# Tuning a nanobody against ribosomal protein bS6

The target is small ribosomal subunit protein bS6 from the PVC group: MRRYEAMVIFPGEMDTEQLNAAVEAVRKEVEAAGGTVDNVTRMGKRTFARILQSPRKLAEGYYVLYELRLDPAKVDALRGRLALRDEVYRVQIVRIEEREQAAGSVRSKDEPGEAVGAEADKR

The starting nanobody, numbered sequentially along its chain, is: QVQLQESGGGLVQAGGSLRLSCAASGNISSINSAGWYRQAPGKEREFVAGIRGGETYYADSVKGRFTISRDNAKNTVYLQMNSLKPEDTAVYYCAASFVGNYKEYWGQGTQVTVSS

Predicted complex (target, then binder):
């Protein structure tokens, strides 16, 4: 089991009930893959830096961060399952490389930033 | 009524190849997303491969051996399975959704048996 962060973007035109159902459905997919969701943070609605994103012409999305534990061998299958869901605009899963926390260590640089691309795995 | 019809399953020797097809018919639009899943005896159903837009997704256990593709003109999704192993033995299910309809449709499944 390793720790991961999954950033999932849902369409900005969803109403509250649709968003709540979508957020729960993603949690269930993590659990179905044998994972555990430790925390879910709704980061709010954000405007995309690039409105002409290939899958849809979305101007805004709801960013939801999942902190989870999962067998590394299951990560690609989970990503595929999530990416095929129609209500998921984008998903990115990165491994948390939490080194031993030294006194004074600051984790301020992991801000998701604007969604300017899918492969910001180290940026 | 929307129907997904799988074909191409059967018995094959280890190291061999099979190509599965999933043809969509009925009152349908274009395929939005599609995937292949499998369930071996005594196991839970698992994701194998998926396609949405121009992107493809694979479970770790099939990467490099299986290729998903689609033919939009035929509303058909394929799974090319190469270098088959006995552990690939399972019932394979096709699932798809269509543009303008977020409902997920499932086929009845096709048996793939890989003999050692």
């Amino acid at each position: 089991m390793r720790r991961y962060e999954a950033m999932v973007i849902f369409p900005g035109e969803m109403d509250t009930e649709q968003l709540n159902a979508a957020v729960e459905a993603v949690r269930k997919e993590v659990e179905a893959a044998g994972g555990t969701v430790d925390n879910v943070t709704r980061m709010g609605k954000r405007t995309f830096a690039r409105i002409l994103q290939s899958p849809r012409k979305l101007a805004e999305g709801y960013y939801v961060l999942y902190e989870l534990r999962l067998d590394p061998a299951k990560v690609d299958a989970l990503r595929g399952r999530l990416a095929l869901r129609d209500e998921v605009y984008r998903v990115q899963i990165v491994r948390i490389e939490e080194r031993e926390q030294a006194a004074g260590s600051v984790r301020s640089k992991d801000e998701p930033g604007e969604a300017v691309g899918a492969e910001a795995d180290k940026r | 009524q929307v129907q997904l019809q799988e074909s191409g399953g059967g018995l094959v020797q280890a190291g061999g190849s099979l190509r599965l097809s999933c043809a969509a018919s009925g009152n349908i639009s274009s395929i939005n997303s599609a995937g292949w899943y499998r369930q071996a005896p005594g196991k839970e159903r698992e994701f194998v491969a998926g396609i949405r837009g121009g992107e493809t997704y694979y479970a770790d256990s099939v990467k490099g051996r299986f290729t998903i593709s689609r033919d939009n003109a035929k509303n058909t999704v394929y799974l090319q399975m190469n270098s088959l192993k006995p552990e690939d033995t399972a019932v394979y299910y096709c699932a798809a959704s269509f543009v303008g309809n977020y409902k997920e449709y499932w086929g009845q499944g096709t048996q793939v048996t890989v003999s050692s």

All structures and binding effects described here come from computer predictions, not from measurements.

## Design 1

The nanobody takes three substitutions: S to Y at position 33, Y to I at position 57 and N to D at position 101. S33 packs against the target's L84 and hydrogen-bonds to its backbone, Y57 lies against target G80, A83 and L84, and N101 grazes target D86.

Predicted affinity decreases sharply, and no reliable binding pose emerges. Crowding at 33, lost ring contacts at 57 or a negative charge near D86 could each be responsible. The starting sequence remains the reference, the best design so far.

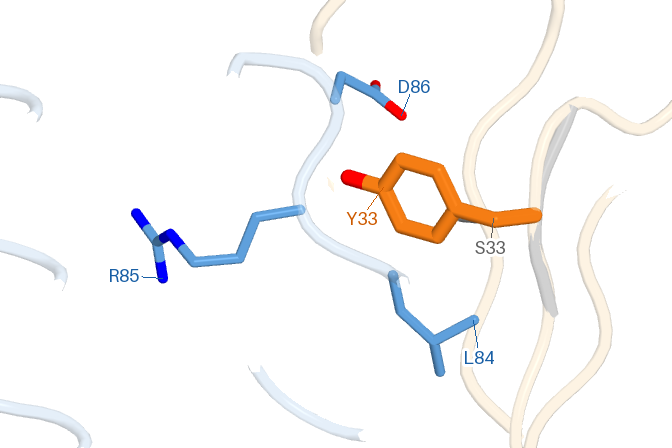
S to Y at position 33, overlaid on the reference pose near L84, R85 and D86, with the old side chain gray, the new one orange and target residues blue. These views use one predicted model apiece and draw its polar contacts as dashes; the text follows the consensus of the predictions, so the two can differ.

## Design 2

S to Y at position 33 now comes with R to H at position 52. While S33 sits against target L84, R52 in CDR2 hydrogen-bonds to the backbone of target A83, R85, D86 and V88.

The design badly underperforms in silico and cannot be placed with confidence. Histidine lacks arginine's reach and its fan of hydrogen-bond donors, though the bulky Y33 is also a suspect.

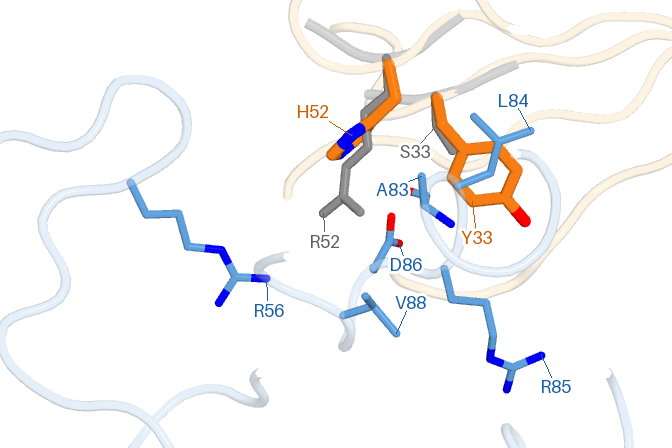
R to H at position 52 and S to Y at position 33, overlaid on the reference pose by target A83 through D86 and V88.

## Design 3

Both substitutions fall in CDR3: S to N at position 97 and N to A at position 101. S97 hydrogen-bonds to target D86, which N101 only brushes.

Predicted affinity increases, and this becomes the reference. N97 hydrogen-bonds to the backbone of target L84 and packs against D86, while A101 stays peripheral. The binder's R52 lets go of D86, and its Y57 leaves L84. The new backbone bond may help, but the two substitutions cannot be separated here.

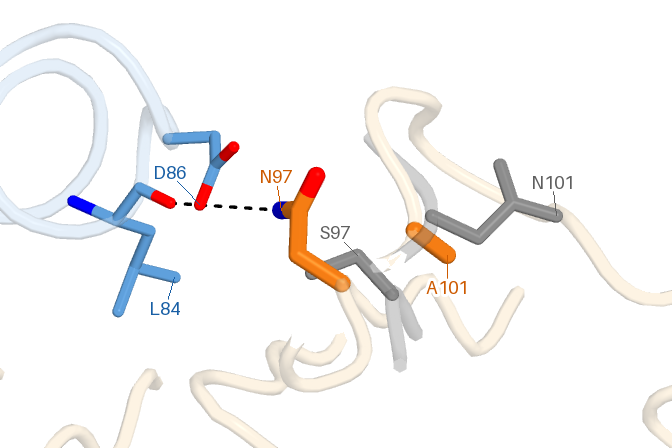
S to N at position 97 and N to A at position 101, beside target L84 and D86.

## Design 4

This design makes G to S at position 35 and R to F at position 52. G35 just reaches target L84, and R52 bonds to the backbone of target A83, R85 and V88.

Predicted affinity falls steeply, with no dependable pose. A phenylalanine side chain cannot donate hydrogen bonds to backbone carbonyls, a plausible cause, although S35 may contribute.

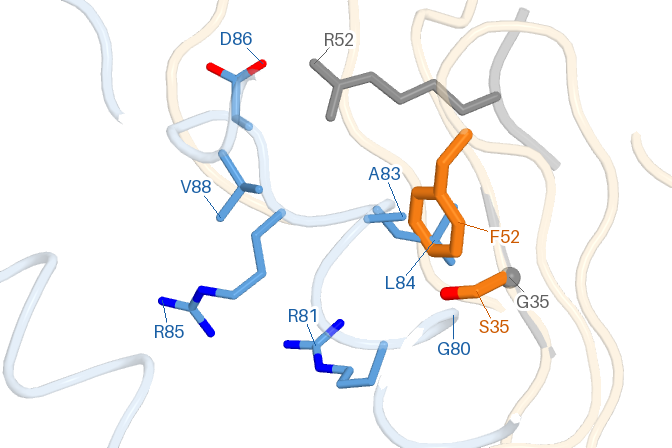
R to F at position 52 and G to S at position 35, overlaid on the reference pose near target A83, L84, R85 and V88.

## Design 5

CDR2 receives I to W at position 51, R to S at position 52 and Y to S at position 58. Flanking R52 and its backbone bonds, I51 lightly touches target L84, and Y58 skims target D76 and A77.

The variant underperforms by a wide margin in silico, and its placement is uncertain. Serine is probably too short to stand in for arginine, and the size changes at 51 and 58 could also reshape the loop.

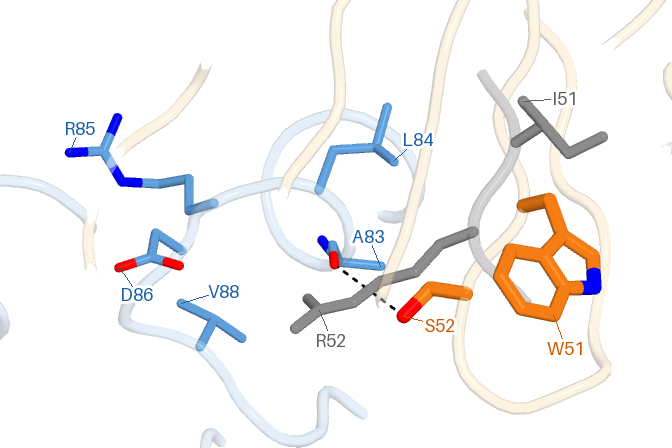
R to S at position 52 and I to W at position 51, with target A83 through D86 and V88.

## Design 6

Neighboring tyrosines change, Y to I at position 57 and Y to K at position 58. Y57 rests on target G80 and A83, while Y58 has only marginal contact with target D76 and A77.

A large decrease in predicted affinity follows, without a trustworthy pose. Glycine and alanine leave a flat patch on a helix, which a tyrosine ring may cover better than a branched chain. K58 could share the blame.

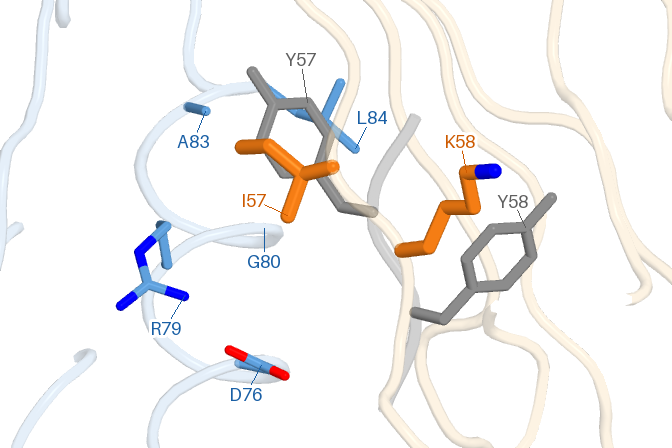
Y to I at position 57 and Y to K at position 58, near target D76, R79, G80 and A83.

## Design 7

The substitutions are A to S at position 34, R to E at position 52 and Y to K at position 57. A34 grazes target L84, R52 holds the target backbone, and Y57 covers target G80 and A83.

In silico, the design severely underperforms and finds no convincing pose. Glutamate offers negative charge to carbonyl oxygens that need donors, and the ring at 57 disappears too, so several causes are plausible.

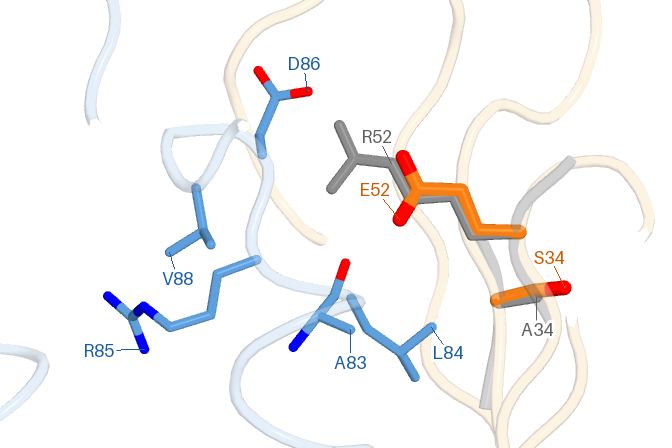
R to E at position 52 and A to S at position 34, overlaid on the reference pose by target A83, L84, R85 and V88.

## Design 8

Next come G to W at position 35, R to D at position 52 and Y to F at position 57. These residues respectively skim target L84, bond to the backbone around it, and pack on target G80 and A83.

Predicted affinity decreases greatly, leaving the pose unresolved. F57 keeps the ring, so the short, acidic D52 and the bulky W35 are likelier culprits. Whether phenylalanine alone would suit position 57 stays open.

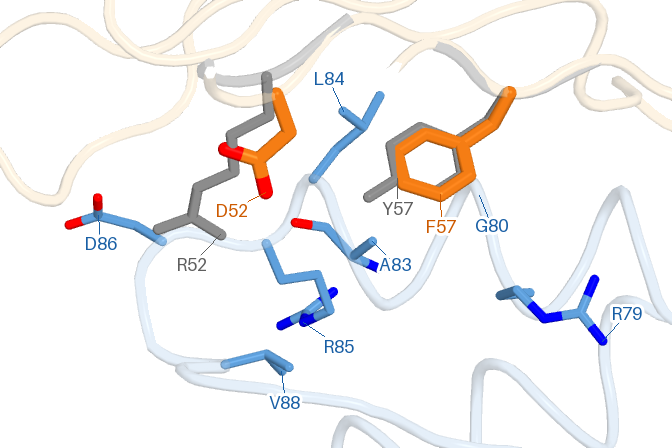
R to D at position 52 and Y to F at position 57, overlaid on the reference pose near target G80, A83, R85 and V88.

## Design 9

Y to K at position 57 is paired with A to V at position 59. Y57 lies over target G80 and A83, and A59 faintly contacts target A77.

The pair underperforms heavily in silico, with no well-defined complex. A flexible, charged lysine seems a poor cover for this flat patch, though V59 might also crowd the helix.

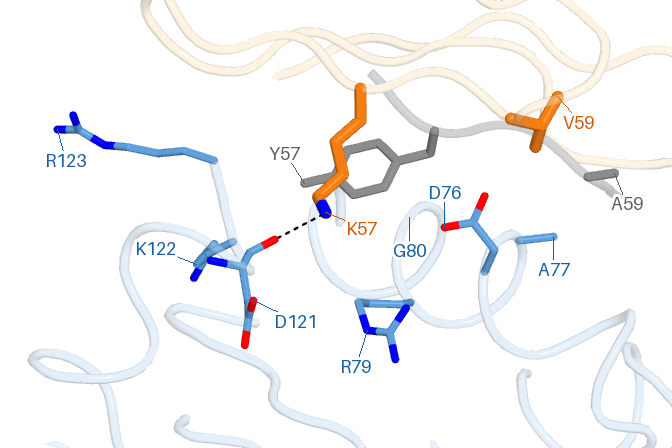
Y to K at position 57 and A to V at position 59, with target D76, A77, R79 and G80.

## Design 10

Two small residues grow: A to L at position 34 and G to M at position 35. Both originally sit at the edge of contact with target L84.

Predicted affinity decreases, and the pose shifts. M35 packs against L84, but L34 makes no consistent target contact. The binder's N32 trades its hydrogen bond to target D86 for one to the L84 backbone, while its Y57 reaches L84 and its A101 backbone bonds to D86. Despite these gains, the added bulk may push the nanobody out of a better fit.

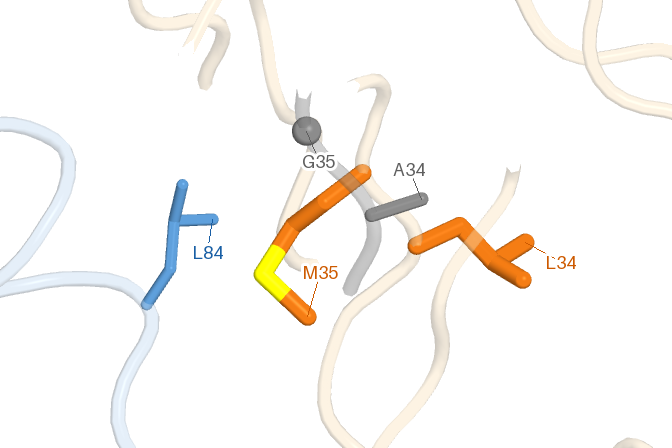
G to M at position 35 and A to L at position 34, beside target L84.

## Design 11

This design combines N to R at position 32, R to L at position 52 and E to A at position 104. N32 hydrogen-bonds to target D86, R52 bonds to the target backbone, and E104 forms a salt bridge with target R81.

Predicted affinity drops far below the reference, and no pose is credible. Polar interactions are disturbed in three places, so the cost of each is unknown.

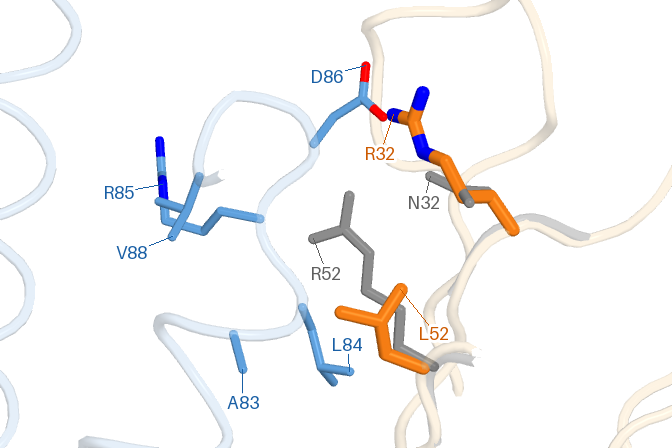
R to L at position 52 and N to R at position 32, overlaid on the reference pose near target A83 through D86 and V88.

## Design 12

Arginine enters twice, through G to R at position 35 and Y to R at position 102. In the reference, G35 brushes target L84 and Y102 brushes target D86.

The variant strongly underperforms in silico, with no reliable docking arrangement. Such light contacts explain little, but a long, charged chain at 35 may fit poorly beside hydrophobic L84 and the target's positive R81 and R85.

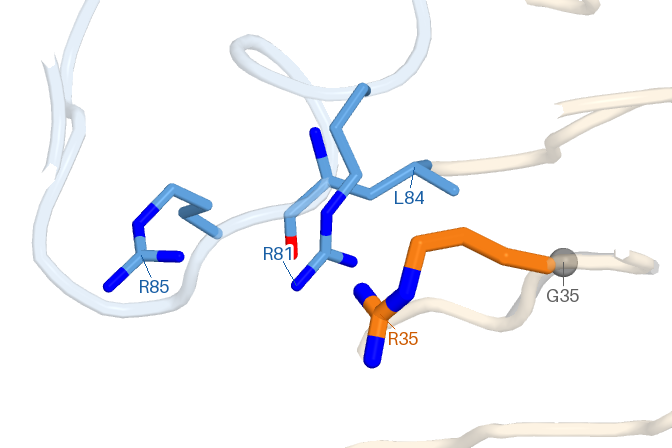
G to R at position 35, overlaid on the reference pose by target R81, L84 and R85.

## Design 13

Here G to S at position 50 accompanies N to S at position 97, which restores the starting residue. G50 grazes target L84, while N97 bonds to that residue's backbone and packs on target D86.

The design outperforms the reference in silico and replaces it. S50 hydrogen-bonds to the backbone of target G80 and packs against G80 and L84, and S97 keeps the L84 backbone bond. The binder's S33 and R52 gain contacts with target A83, its Y37 reaches L84, and its D60 no longer sits close to the like-charged target D76. A snugger fit may explain the gain, and evidently it does not require asparagine at 97.

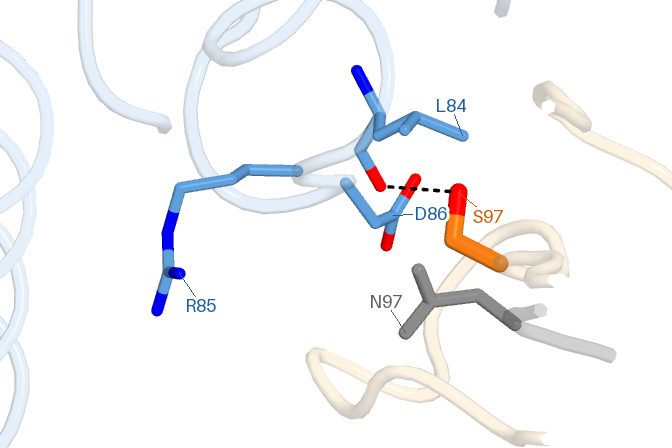
N to S at position 97, with target L84, R85 and D86.

## Design 14

Three aromatics are introduced: R to Y at position 52, Y to W at position 58 and Y to F at position 102. R52 packs on target A83 and bonds to the V88 backbone, and Y58's backbone bonds to target D76. In this reference, Y102 nestles against target P11, M14, D86 and E87 and hydrogen-bonds to E13 and R56.

Predicted affinity decreases drastically, and the pose becomes uncertain. Losing arginine at 52 or the hydrogen-bonding hydroxyl at 102 could account for this, and W58 is not ruled out.

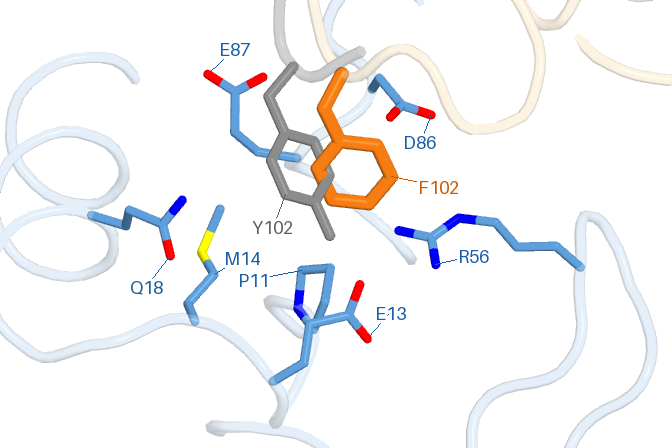
Y to F at position 102, overlaid on the reference pose among target P11, E13, M14, R56, D86 and E87.

## Design 15

The substitutions are S to G at position 33, S to G at position 50 and V to L at position 99. S33 bonds to the backbone of target A83 and L84, S50 bonds to that of target G80, and both pack on L84. V99 leans on target R56.

Predicted affinity increases, so all three carry into a new reference. G33 only skims A83 and L84, G50 has no lasting target contact, and L99 packs on target P55. The binder's A95 and E104 now pack against L84, although E104 nears the like-charged target E87 and the binder's K63 loses its salt bridge to target D76. Smaller residues may let L84 settle deeper, outweighing the lost hydrogen bonds, but L99 could matter as well.

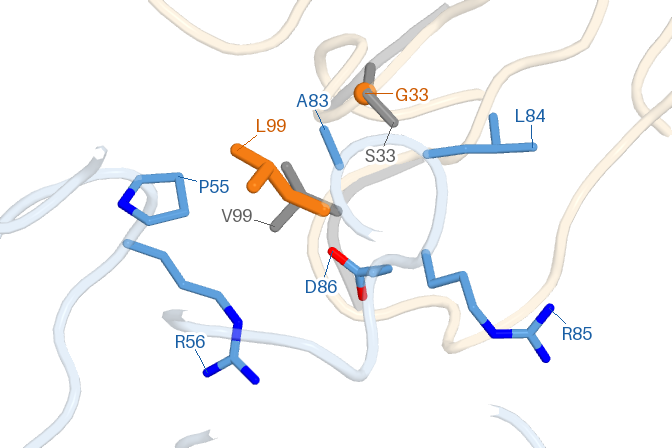
S to G at position 33 and V to L at position 99, near target P55, R56, A83 and L84.

## Design 16

This design makes Y to N at position 57 and L to I at position 99. Y57 now spans target D76, R79, G80 and A83, and L99 touches target P55.

It underperforms substantially in silico, in a shifted pose. N57 hydrogen-bonds to the D76 backbone, and I99 packs on target P55 and R56. The binder's K63 regains its salt bridge, but its N32 and Y58 lose hydrogen bonds to target D86 and D76. One polar bond is probably poor compensation for a ring's broad coverage, though I99 is not tested alone.

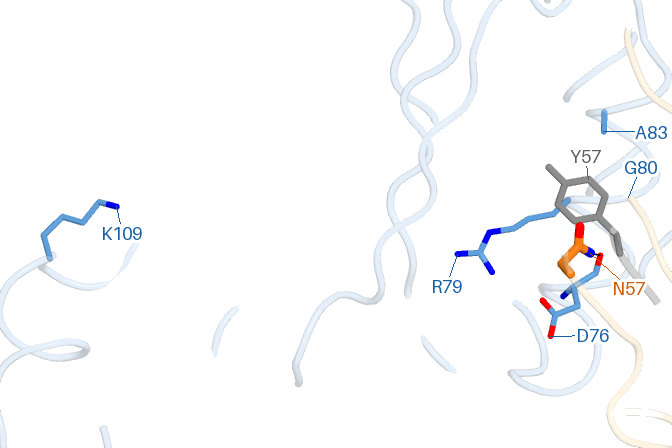
Y to N at position 57, with target D76, R79, G80 and A83.

## Design 17

G to S at position 33 is combined with S to T at position 97. G33 lightly touches target A83 and L84, while S97 bonds to the L84 backbone and packs on target D86.

Predicted affinity decreases sharply as the pose moves. S33 recovers its packing and backbone bond at L84, but T97 keeps only faint contact with L84 and D86. The binder's Y37 leaves L84, and its R52 loses a bond to the backbone of target Y89. Earlier references accommodate S33, so threonine's extra methyl group is a reasonable, unproven suspect.

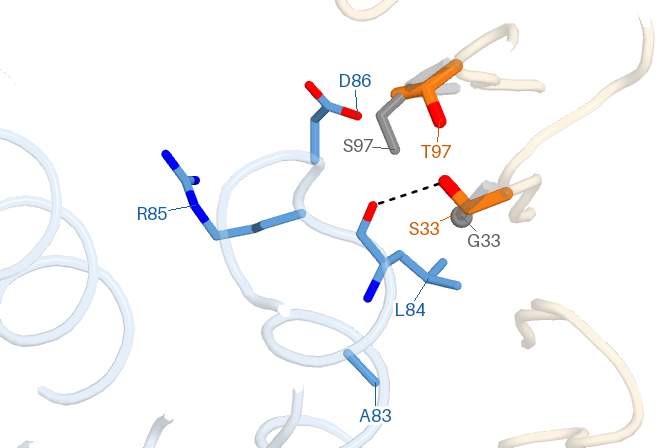
S to T at position 97 and G to S at position 33, beside target A83 through D86.

## Design 18

The substitutions are G to N at position 35 and A to L at position 95. G35 grazes target L84, and A95 packs against it.

The design underperforms by a large margin in silico, with no dependable pose. Both side chains grow next to L84 and may take up the room it needs.

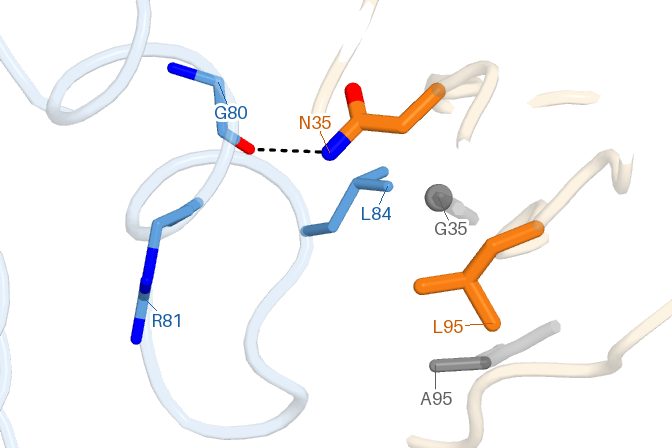
G to N at position 35 and A to L at position 95, near target G80, R81 and L84.

## What the predictions favor

Design 15 is the best overall, with a confidently modelled interface and a large increase in predicted affinity over the start. Its net substitutions are S to G at position 33, V to L at position 99 and N to A at position 101.

Its sequence is: QVQLQESGGGLVQAGGSLRLSCAASGNISSINGAGWYRQAPGKEREFVAGIRGGETYYADSVKGRFTISRDNAKNTVYLQMNSLKPEDTAVYYCAASFLGAYKEYWGQGTQVTVSS

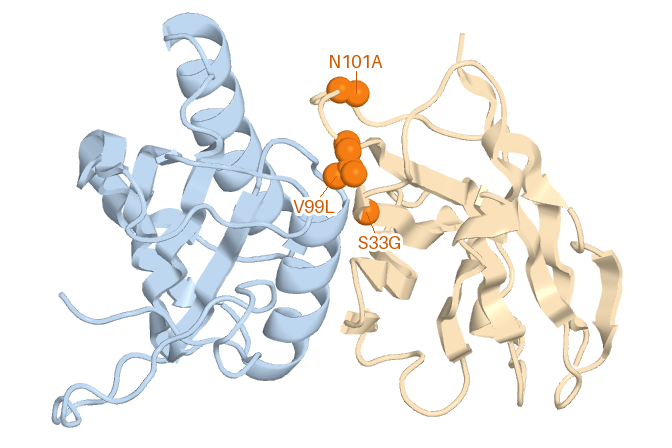
The whole final complex, with the target pale blue, the binder pale orange and side chains that differ from the start as orange spheres.

The predictions favor a binder that covers the target helix running from D76 to L84 and supplies hydrogen bonds to the loop after it. Arginine at binder position 52 offers a long donor for the backbone of target A83, R85, V88 and Y89. Tyrosine at 57 covers the flat G80 and A83 patch, with the binder's F47 and Y37 packing alongside. Every design replacing R52 or Y57 underperforms in silico, though always with other substitutions present.

Around target L84, the models prefer small binder residues: glycine at 33 and 35, alanine at 95, and serine at 97 to bond with the target backbone. Target D86 takes hydrogen bonds from the binder's N32 and the CDR3 backbone at 100 to 102. Tyrosine at 102 adds both packing and hydrogen bonds near target E13 and R56, leucine at 99 meets target P55, and glutamate at 104 pairs with target R85.

The changes to avoid, on these predictions, are added bulk beside target L84, threonine at binder position 97, and trading away R52 or the ring at 57. An extra hydrogen bond or salt bridge seems worth little if it unsettles the overall fit.